Target, an archaeal peptidyl-tRNA hydrolase: MYEQVIIIRNDLKMGKGKIAAQASHAAIQAFLHAEKICPDVVKKWMNEGQKKVVLKVNSESELLEVFKNANIEGLPVGLIRDAGRTQIASGTLTAVGIGPEKEEKISKITKDLKLL

Starting binder, an 87-residue minibinder: SEEIRRLIRRNRENFEILIEALEKGEIDVELFVEIVAKIVDRLLEEGLTEEDRREVLEIVEELLREIEGKNEKAARMLREAIEKLRR

Backbone model:
Amino acid sequence: MYEQVIIIRNDLKMGKGKIAAQASHAAIQAFLHAEKICPDVVKKWMNEGQKKVVLKVNSESELLEVFKNANIEGLPVGLIRDAGRTQIASGTLTAVGIGPEKEEKISKITKDLKLL
Amino acid sequence: SEEIRRLIRRNRENFEILIEALEKGEIDVELFVEIVAKIVDRLLEEGLTEEDRREVLEIVEELLREIEGKNEKAARMLREAIEKLRR
Repeated sequence: MYEQVIIIRNDLKMGKGKIAAQASHAAIQAFLHAEKICPDVVKKWMNEGQKKVVLKVNSESELLEVFKNANIEGLPVGLIRDAGRTQIASGTLTAVGIGPEKEEKISKITKDLKLL
Repeated sequence: SEEIRRLIRRNRENFEILIEALEKGEIDVELFVEIVAKIVDRLLEEGLTEEDRREVLEIVEELLREIEGKNEKAARMLREAIEKLRR
């Protein structure tokens, strides 16, 4: 079974619309990466209905840990930044997308995370 | 083997993702290099042919050239990864 997992920063207290937008960005970025590295997996996931699971973390550090582990495992991944929340030129990191990929490969990274 | 070559190809694309994130300021150089070093450790655990080991070494050496003189902590971590790859 193939899935895409979206990880959202719950600590940011984003409204529903913003969460939906950030999750959409994460899904697209991870998909674009997946098309480059595992197009056969993408086709299977698309044929199965594009399953997505949305999970949460409560800090930037936890979000970056997920991003780190996804890269170490060579999984399709996207890191999402919202624009302009500080006087420093970096925006707020809001979400990570992983996959599509087999559920058991993604679960190595996400098994302890809770549903949003 | 063919499975290891696929893993290396996947990690090359992830290296590009990491470089872009670094350039955009989404991650700092210390996190970037930590991830690269851990990818190297994982690839070594998978068992690399001499050809694959050389390819990974070339990638990491290119990264070192880009950051040498700019961040000594990151450069040291990359040099340690290179030393492991040369064994």

The site centres on a target helix bearing Leu64, Phe67, Lys68, Asn71, Ile72 and Glu73. This runs into a loop, Gly74 to Pro76, and a strand carrying Leu79 and Arg81, with His33 and Ile37 on another helix nearby. The binder meets this surface with its first two helices and the loop between them. All structures and binding outcomes here are computed predictions, with no measured affinities behind them.

## Variant 1

The binder receives arginine in place of Asn14 and glutamine in place of both Ile27 and Glu34. Asn14 hydrogen-bonds to target Asn71 and the Leu75 backbone, Ile27 rests on target Phe67, and Glu34 forms a salt bridge with target Lys68.

Compared with the starting design, the variant shows a large loss of predicted affinity and is set aside. No reliable pose emerges. Polar and hydrophobic contacts are disturbed together, so the cause cannot be assigned.

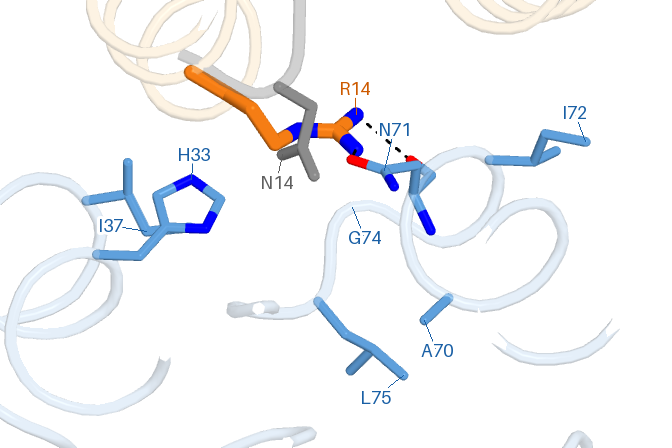
Arginine in place of binder Asn14 near target Asn71 and Leu75, with the old side chain gray, the new one orange and target residues blue. In every panel, a dashed line is a polar contact in that particular model; the text goes by what most predictions agree on, which may be fewer bonds.

## Variant 2

Glycine goes in place of binder Glu13, which lies against target Lys36 and Ile37, and methionine in place of binder Ile39, which contacts target Asn71 and Ile72.

After these replacements, the binder is predicted to bind tighter and becomes the running best. Gly13 only grazes target His33 and Ile37, Met39 keeps the isoleucine's partners, and binder Ile35 now reaches target Phe67. Less bulk at 13 or a more flexible chain at 39 may let the helices settle closer.

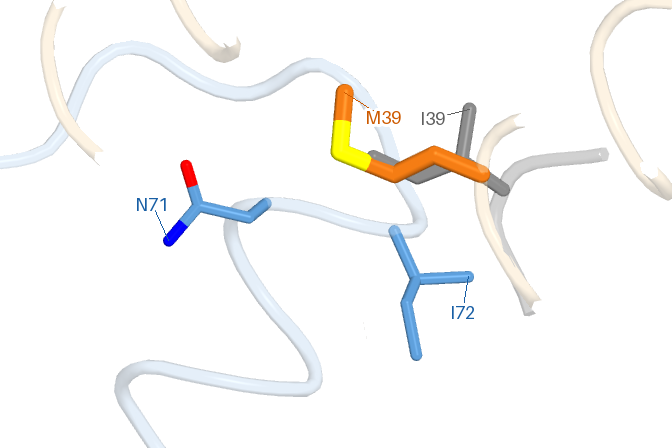
Methionine in place of binder Ile39, with target Asn71 and Ile72.

## Variant 3

The binder takes valine in place of Leu18, alanine in place of Glu46 and arginine in place of Glu66. Leu18 touches target Phe67 and Asn71, while neither glutamate has a lasting target contact.

The modelled binder holds the target more tightly than the running best does, and succeeds it. Val18 touches only Asn71, and binder Ala21 gains contact with Phe67, perhaps because the shorter valine makes room. Ala46 and Arg66 remain off the interface, although their effect on charge or helix stability could contribute.

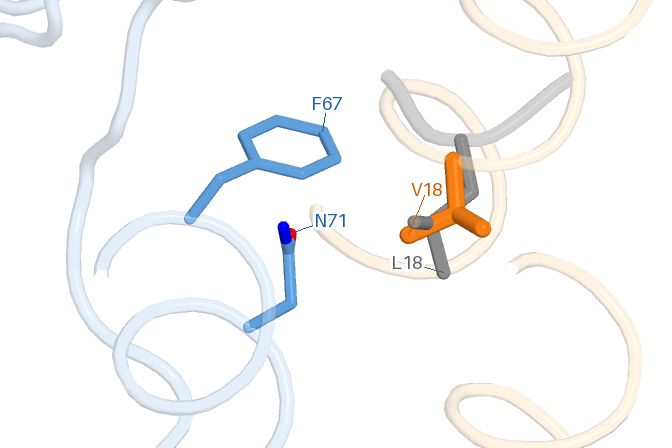
Valine in place of binder Leu18, with target Phe67 and Asn71.

## Variant 4

This binder has alanine in place of Asn14, glutamine in place of Glu34 and lysine in place of Met39. The old residues engage target Asn71 and Leu75, Lys68, and Asn71 and Ile72, respectively.

The prediction is a worse binder, which is not retained. Ala14 offers only a backbone hydrogen bond to Asn71, Gln34 scarcely reaches Lys68, and Lys39 bonds to the Asn71 backbone while touching Ile72. The new bonds apparently do not make up for the lost contacts, which include binder Ala21 against target Phe67.

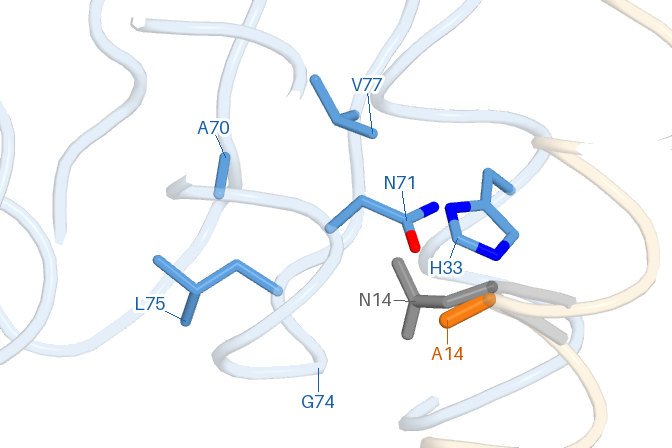
Alanine in place of binder Asn14, with target Asn71, Gly74 and Leu75.

## Variant 5

Leucine is put in place of binder Met39, which lies on target Asn71 and Ile72, and glutamate in place of binder Arg66, which has no steady target partner.

With these in place, predicted binding falls sharply, and both are dropped. Leu39 touches only Ile72, and contacts lapse between binder Arg42 and Ile72 and between binder Glu26 and target Arg81. Leucine's branching may fit less well here, but the charge reversal at 66 could also matter.

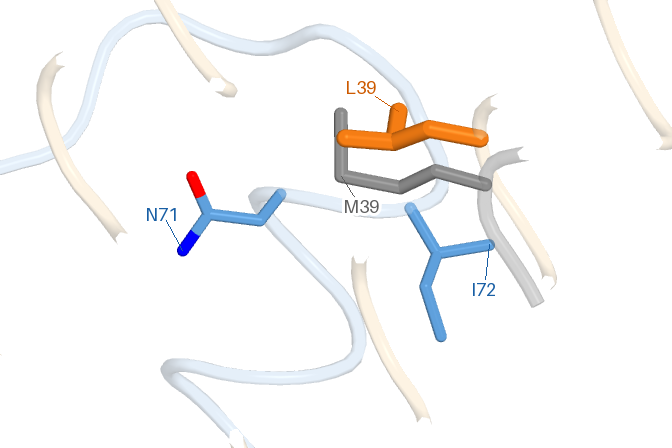
Leucine in place of binder Met39, with target Asn71 and Ile72.

## Variant 6

The binder carries threonine in place of Asn11, aspartate in place of Asn14 and glutamine in place of Arg42. Asn11 brushes the site, and Asn14 bonds to target Asn71 and Leu75. In the running best, Arg42 bonds to the backbone of target Ile72 and Glu73 and pairs with the Glu73 carboxylate.

This variant's computed hold is far weaker, with no dependable pose, and it is discarded. Aspartate lacks asparagine's side-chain hydrogen-bond donor, and glutamine lacks arginine's charge. Either could loosen the grip on the end of the target helix.

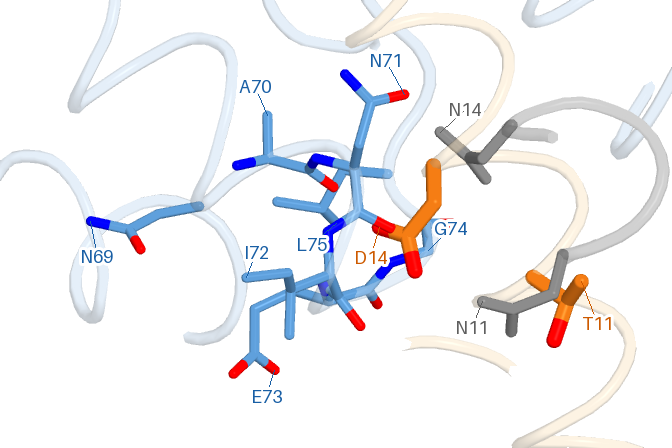
Aspartate in place of binder Asn14 and threonine in place of Asn11, overlaid on the earlier pose near target Asn71 to Leu75.

## Variant 7

Isoleucine stands in place of binder Glu26, which touches target Leu79, Arg81 and Leu93. Methionine stands in place of binder Lys38, which rests on target Ile72 near the like-charged Lys68.

Relative to the running best, predicted affinity is essentially unchanged, and neither replacement is kept. Ile26 retains Leu79 and Arg81, Met38 retains Ile72, and binder Ala21 leaves target Phe67. Relief of repulsion may offset lost packing, or neither charge may matter much.

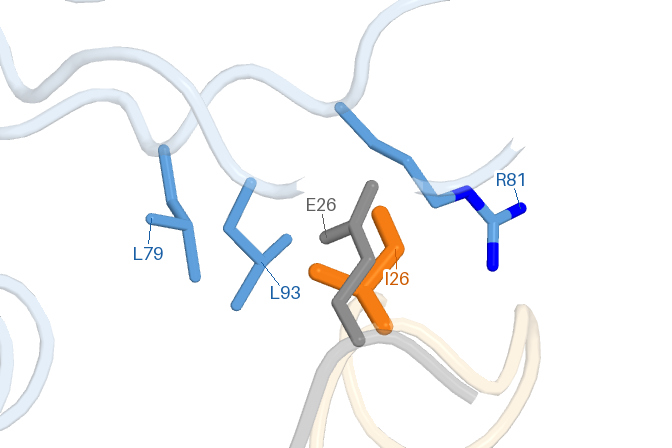
Isoleucine in place of binder Glu26, with target Leu79, Arg81 and Leu93.

## Variant 8

The binder has leucine in place of Arg10 and glycine in place of Asn14. Arg10 lies on target Ile37 and Cys38 and pairs with Glu101, while Asn14 links target Asn71 and Leu75.

The binder is then expected to bind much more loosely, so the running best stands. Leu10 spreads onto target Gly74 and Pro76 but forms no salt bridge, and Gly14 makes only glancing contact. Binder Ala21 and Ile27 both leave target Phe67, suggesting that the pose shifts without these polar links.

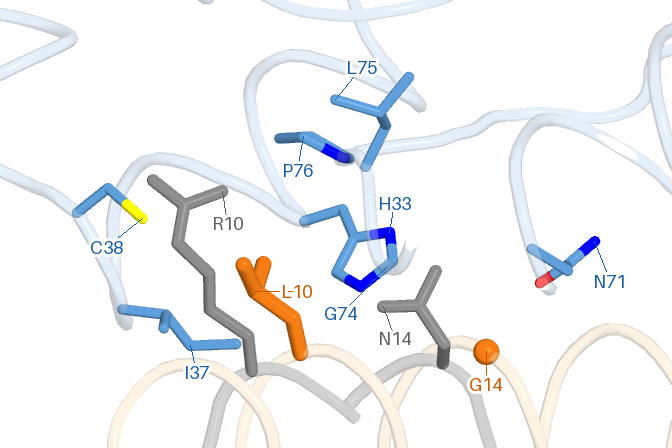
Leucine in place of binder Arg10 and glycine in place of Asn14, with target Ile37, Cys38, Asn71 and Leu75.

## Variant 9

Phenylalanine goes in place of binder Asn14, the partner of target Asn71 and Leu75, and valine in place of binder Ile35, which contacts target Phe67 and Lys68.

The variant is predicted to hold far more loosely than the running best and is abandoned. Its placement is uncertain. The ring cannot supply asparagine's hydrogen bonds, and valine may fall short of Phe67.

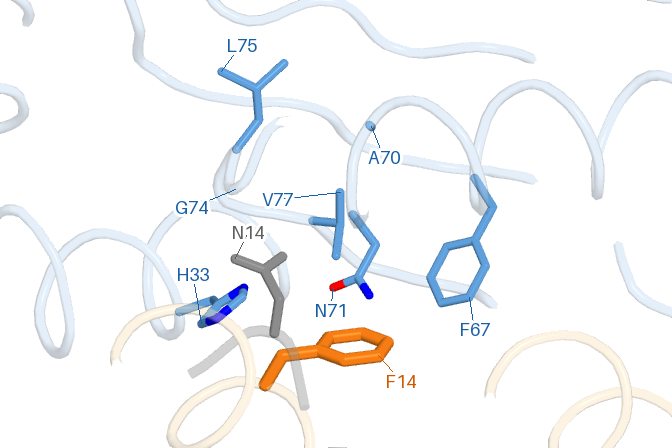
Phenylalanine in place of binder Asn14, with target His33, Asn71 and Leu75.

## Variant 10

The binder takes histidine in place of Ile17, which sits against target His33 and Phe67, and serine in place of Glu34, the salt-bridge partner of target Lys68.

Computation gives a much worse binder with no trustworthy pose, and it goes no further. A polar ring may suit the surface beside Phe67 poorly, and serine cannot form the salt bridge.

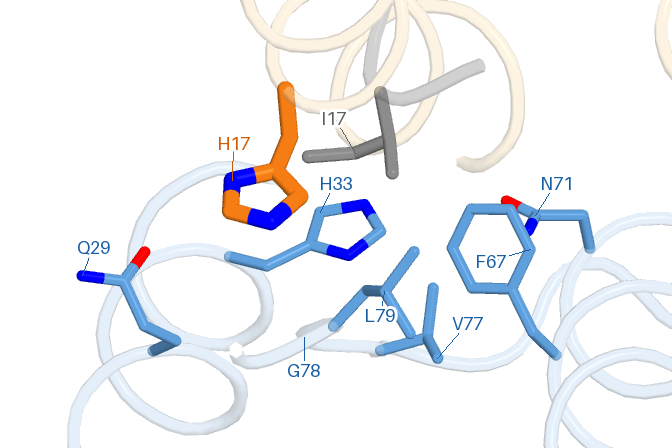
Histidine in place of binder Ile17, overlaid on the earlier pose near target His33, Phe67 and Val77.

## Variant 11

Phenylalanine appears in place of both binder Arg10 and Arg42, and arginine in place of binder Gly13. The original arginines pair with target Glu101 and Glu73, and Gly13 skims target His33 and Ile37.

With these in place, modelled binding drops steeply, and none is kept. No pose is well defined. Loss of the salt bridges is a plausible cause, as is crowding at 13.

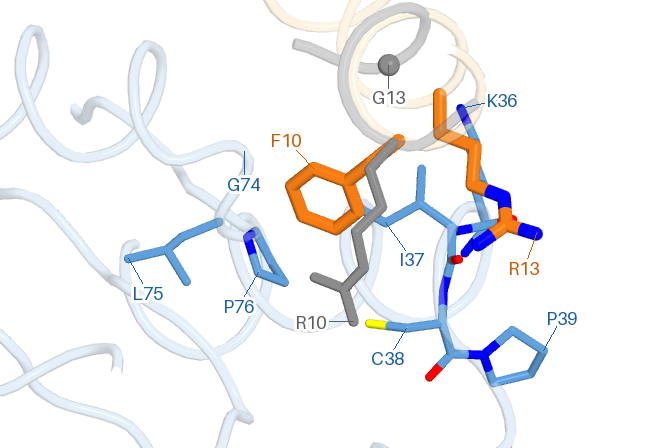
Phenylalanine in place of binder Arg10 and arginine in place of Gly13, overlaid on the earlier pose near target Lys36, Ile37 and Cys38.

## Variant 12

The binder has aspartate in place of Asn11, which lightly touches target Asn71, Ile72 and Gly74, and alanine in place of Arg42, which grips target Ile72 and Glu73.

Its predicted hold is much weaker, without a settled pose, and it is rejected. Here Asn14 is intact, pointing to the loss of Arg42, although a new negative charge at 11 may also be unfavorable.

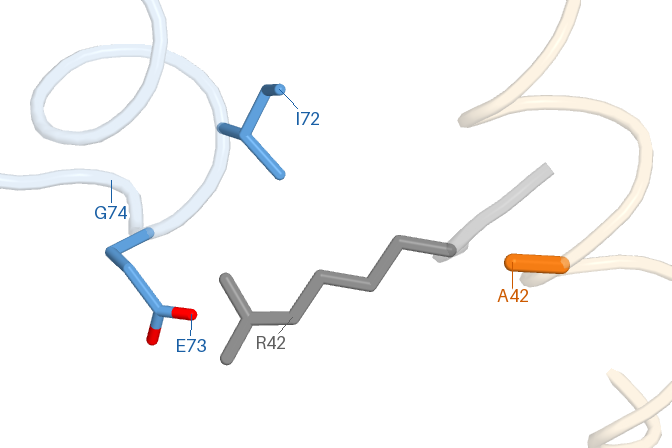
Alanine in place of binder Arg42, overlaid on the earlier pose near target Ile72, Glu73 and Gly74.

## Variant 13

The binder receives serine in place of Arg10, phenylalanine in place of Ile35 and arginine in place of Lys38. The old residues meet target Ile37, Cys38 and Glu101; Phe67 and Lys68; and Ile72, respectively.

Against the running best, the variant shows a large loss of computed affinity and is not pursued. It cannot be placed reliably. Serine is probably too short to replace the arginine's contacts, and a ring at 35 may crowd the target helix.

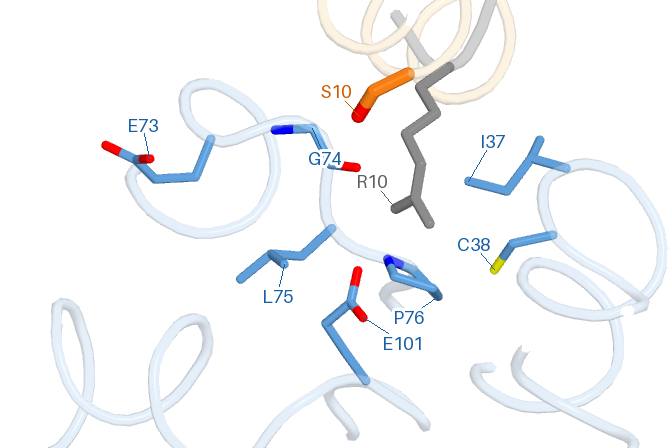
Serine in place of binder Arg10, overlaid on the earlier pose near target Ile37, Cys38 and Glu101.

## Variant 14

Tryptophan goes in place of binder Leu31, which touches target Leu64 and Lys68, and glutamine in place of binder Glu34, which pairs with that lysine.

The binder is predicted to bind much as before, so the running best stays. Trp31 adds contact with target Glu65, and Gln34 hydrogen-bonds to Lys68. The salt bridge seems replaceable here, though the larger ring may be compensating.

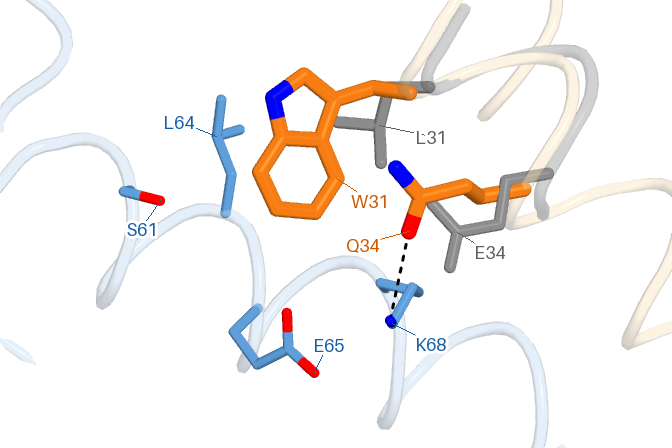
Tryptophan in place of binder Leu31 and glutamine in place of Glu34, with target Leu64, Glu65 and Lys68.

## Variant 15

The binder carries lysine in place of Asn14, tyrosine in place of Gly25 and serine in place of Glu34. Asn14 bonds to target Asn71 and Leu75, Gly25 grazes target Arg81, and Glu34 pairs with target Lys68.

In the model it holds far more loosely than the running best, lacks a credible pose, and is set aside. Lysine probably cannot reproduce asparagine's short-range bonds, while tyrosine could strain the binder's loop.

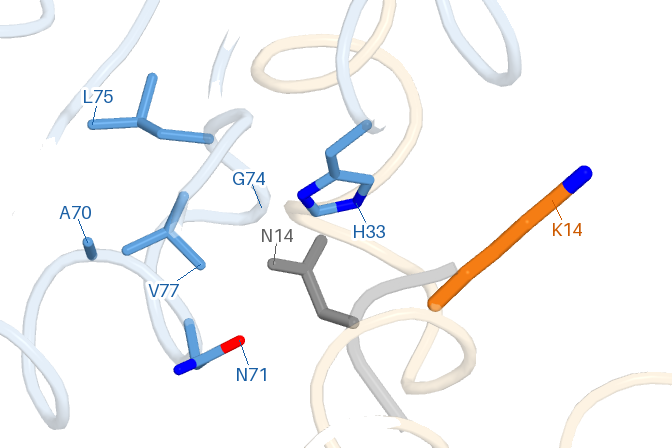
Lysine in place of binder Asn14, overlaid on the earlier pose near target Asn71, Gly74 and Leu75.

## Variant 16

The binder takes leucine in place of Gly13, phenylalanine in place of Ile17 and aspartate in place of Arg42. Gly13 lies near target Ile37, Ile17 contacts target His33 and Phe67, and Arg42 holds target Ile72 and Glu73.

The predicted result is a far worse binder, which is discarded. Leu13 and Phe17 both meet Ile37, but Phe17 misses Phe67, Asp42 hardly touches Ile72, and binder Asn14 loses target Asn71. Added bulk may displace the first helix, and aspartate may be repelled by Glu73.

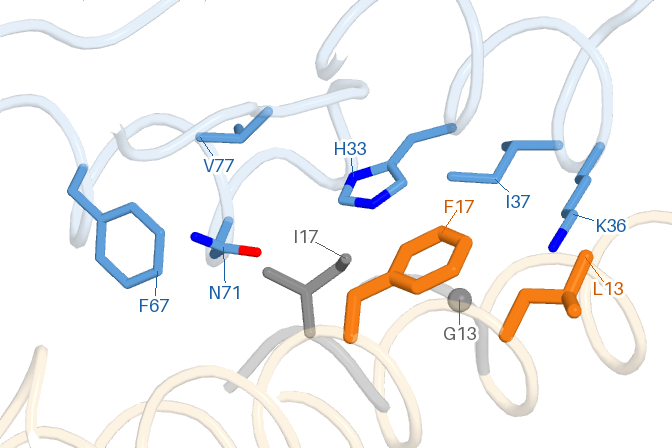
Phenylalanine in place of binder Ile17 and leucine in place of Gly13, with target His33, Lys36, Ile37 and Phe67.

## Variant 17

This binder has methionine in place of Asn14, tyrosine in place of Lys24 and leucine in place of Glu26. Asn14 bonds to target Asn71 and Leu75, the Lys24 backbone bonds to target Arg81, and Glu26 touches target Leu79, Arg81 and Leu93.

With these in place, predicted binding falls, and they are not carried forward. Tyr24 and Leu26 preserve the old contacts. Met14 nestles among target Ile37, Asn71, Gly74 and Leu75 without hydrogen bonds, and binder Met39 loses target Ile72. Packing at 14 appears to be an incomplete substitute for polar bonding.

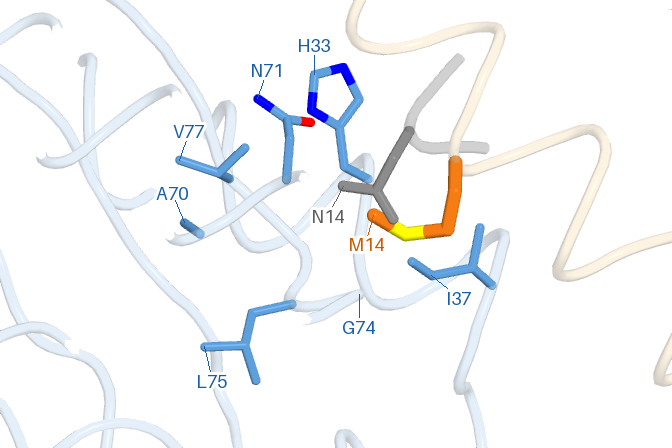
Methionine in place of binder Asn14, with target Ile37, Asn71, Gly74 and Leu75.

## Variant 18

Serine goes in place of binder Ile27, which touches target Phe67, and tyrosine in place of binder Lys38, which lies on target Ile72 near Lys68.

The variant's computed hold is far weaker, its pose is unresolved, and it is dropped. Serine probably leaves Phe67 less covered, although tyrosine may also fit poorly.

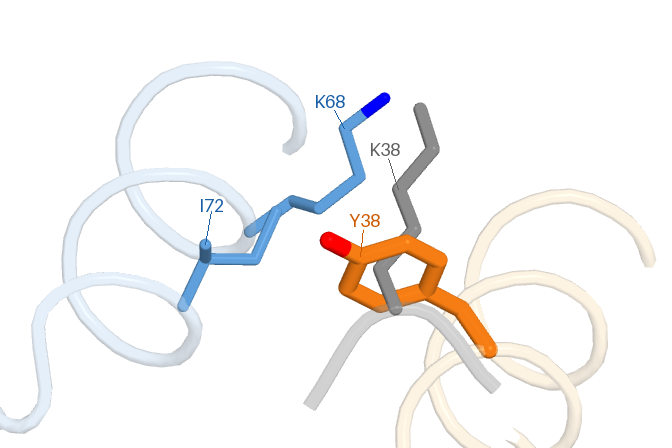
Tyrosine in place of binder Lys38, with target Lys68 and Ile72.

## What the predictions favor

The overall best is variant 3, which adds Val18, Ala46 and Arg66 to the Gly13 and Met39 of variant 2. It has a confidently modelled interface and is predicted to bind far better than the starting design.

Final sequence: SEEIRRLIRRNRGNFEIVIEALEKGEIDVELFVEIVAKMVDRLLEAGLTEEDRREVLEIVEELLRRIEGKNEKAARMLREAIEKLRR

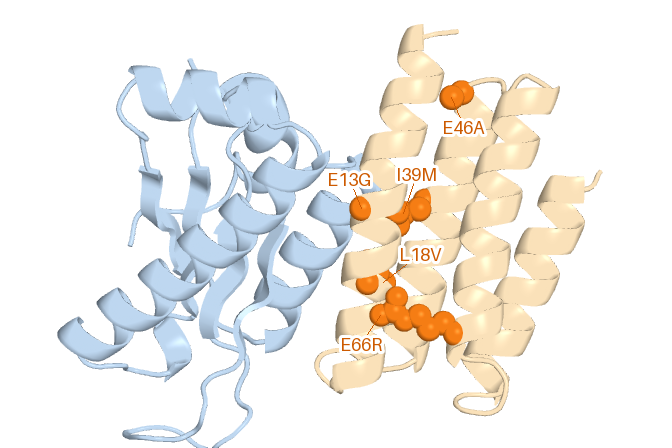
The final complex, with the target pale blue, the binder pale orange and side chains that differ from the start as orange spheres.

Every variant changes several residues, so preferences at single positions remain inferences. The predictions favor asparagine at binder position 14, bonding to target Asn71 and the Leu75 backbone, and arginines at 10 and 42, pairing with target Glu101 and Glu73. Every variant that alters one of these positions fares worse.

They also favor compact aliphatic side chains around target Phe67, supplied by binder Ile17, Ala21, Ile27 and Ile35, with valine alongside at 18. The best design has glycine at 13 and a flexible methionine at 39, over target Asn71 and Ile72. There is some latitude at the edges, where isoleucine at 26 with methionine at 38, or tryptophan at 31 with glutamine at 34, leaves predicted binding level.

The changes to avoid are those that strip the polar anchors, add bulk at 13, or bring polar or aromatic side chains into the cluster around Phe67.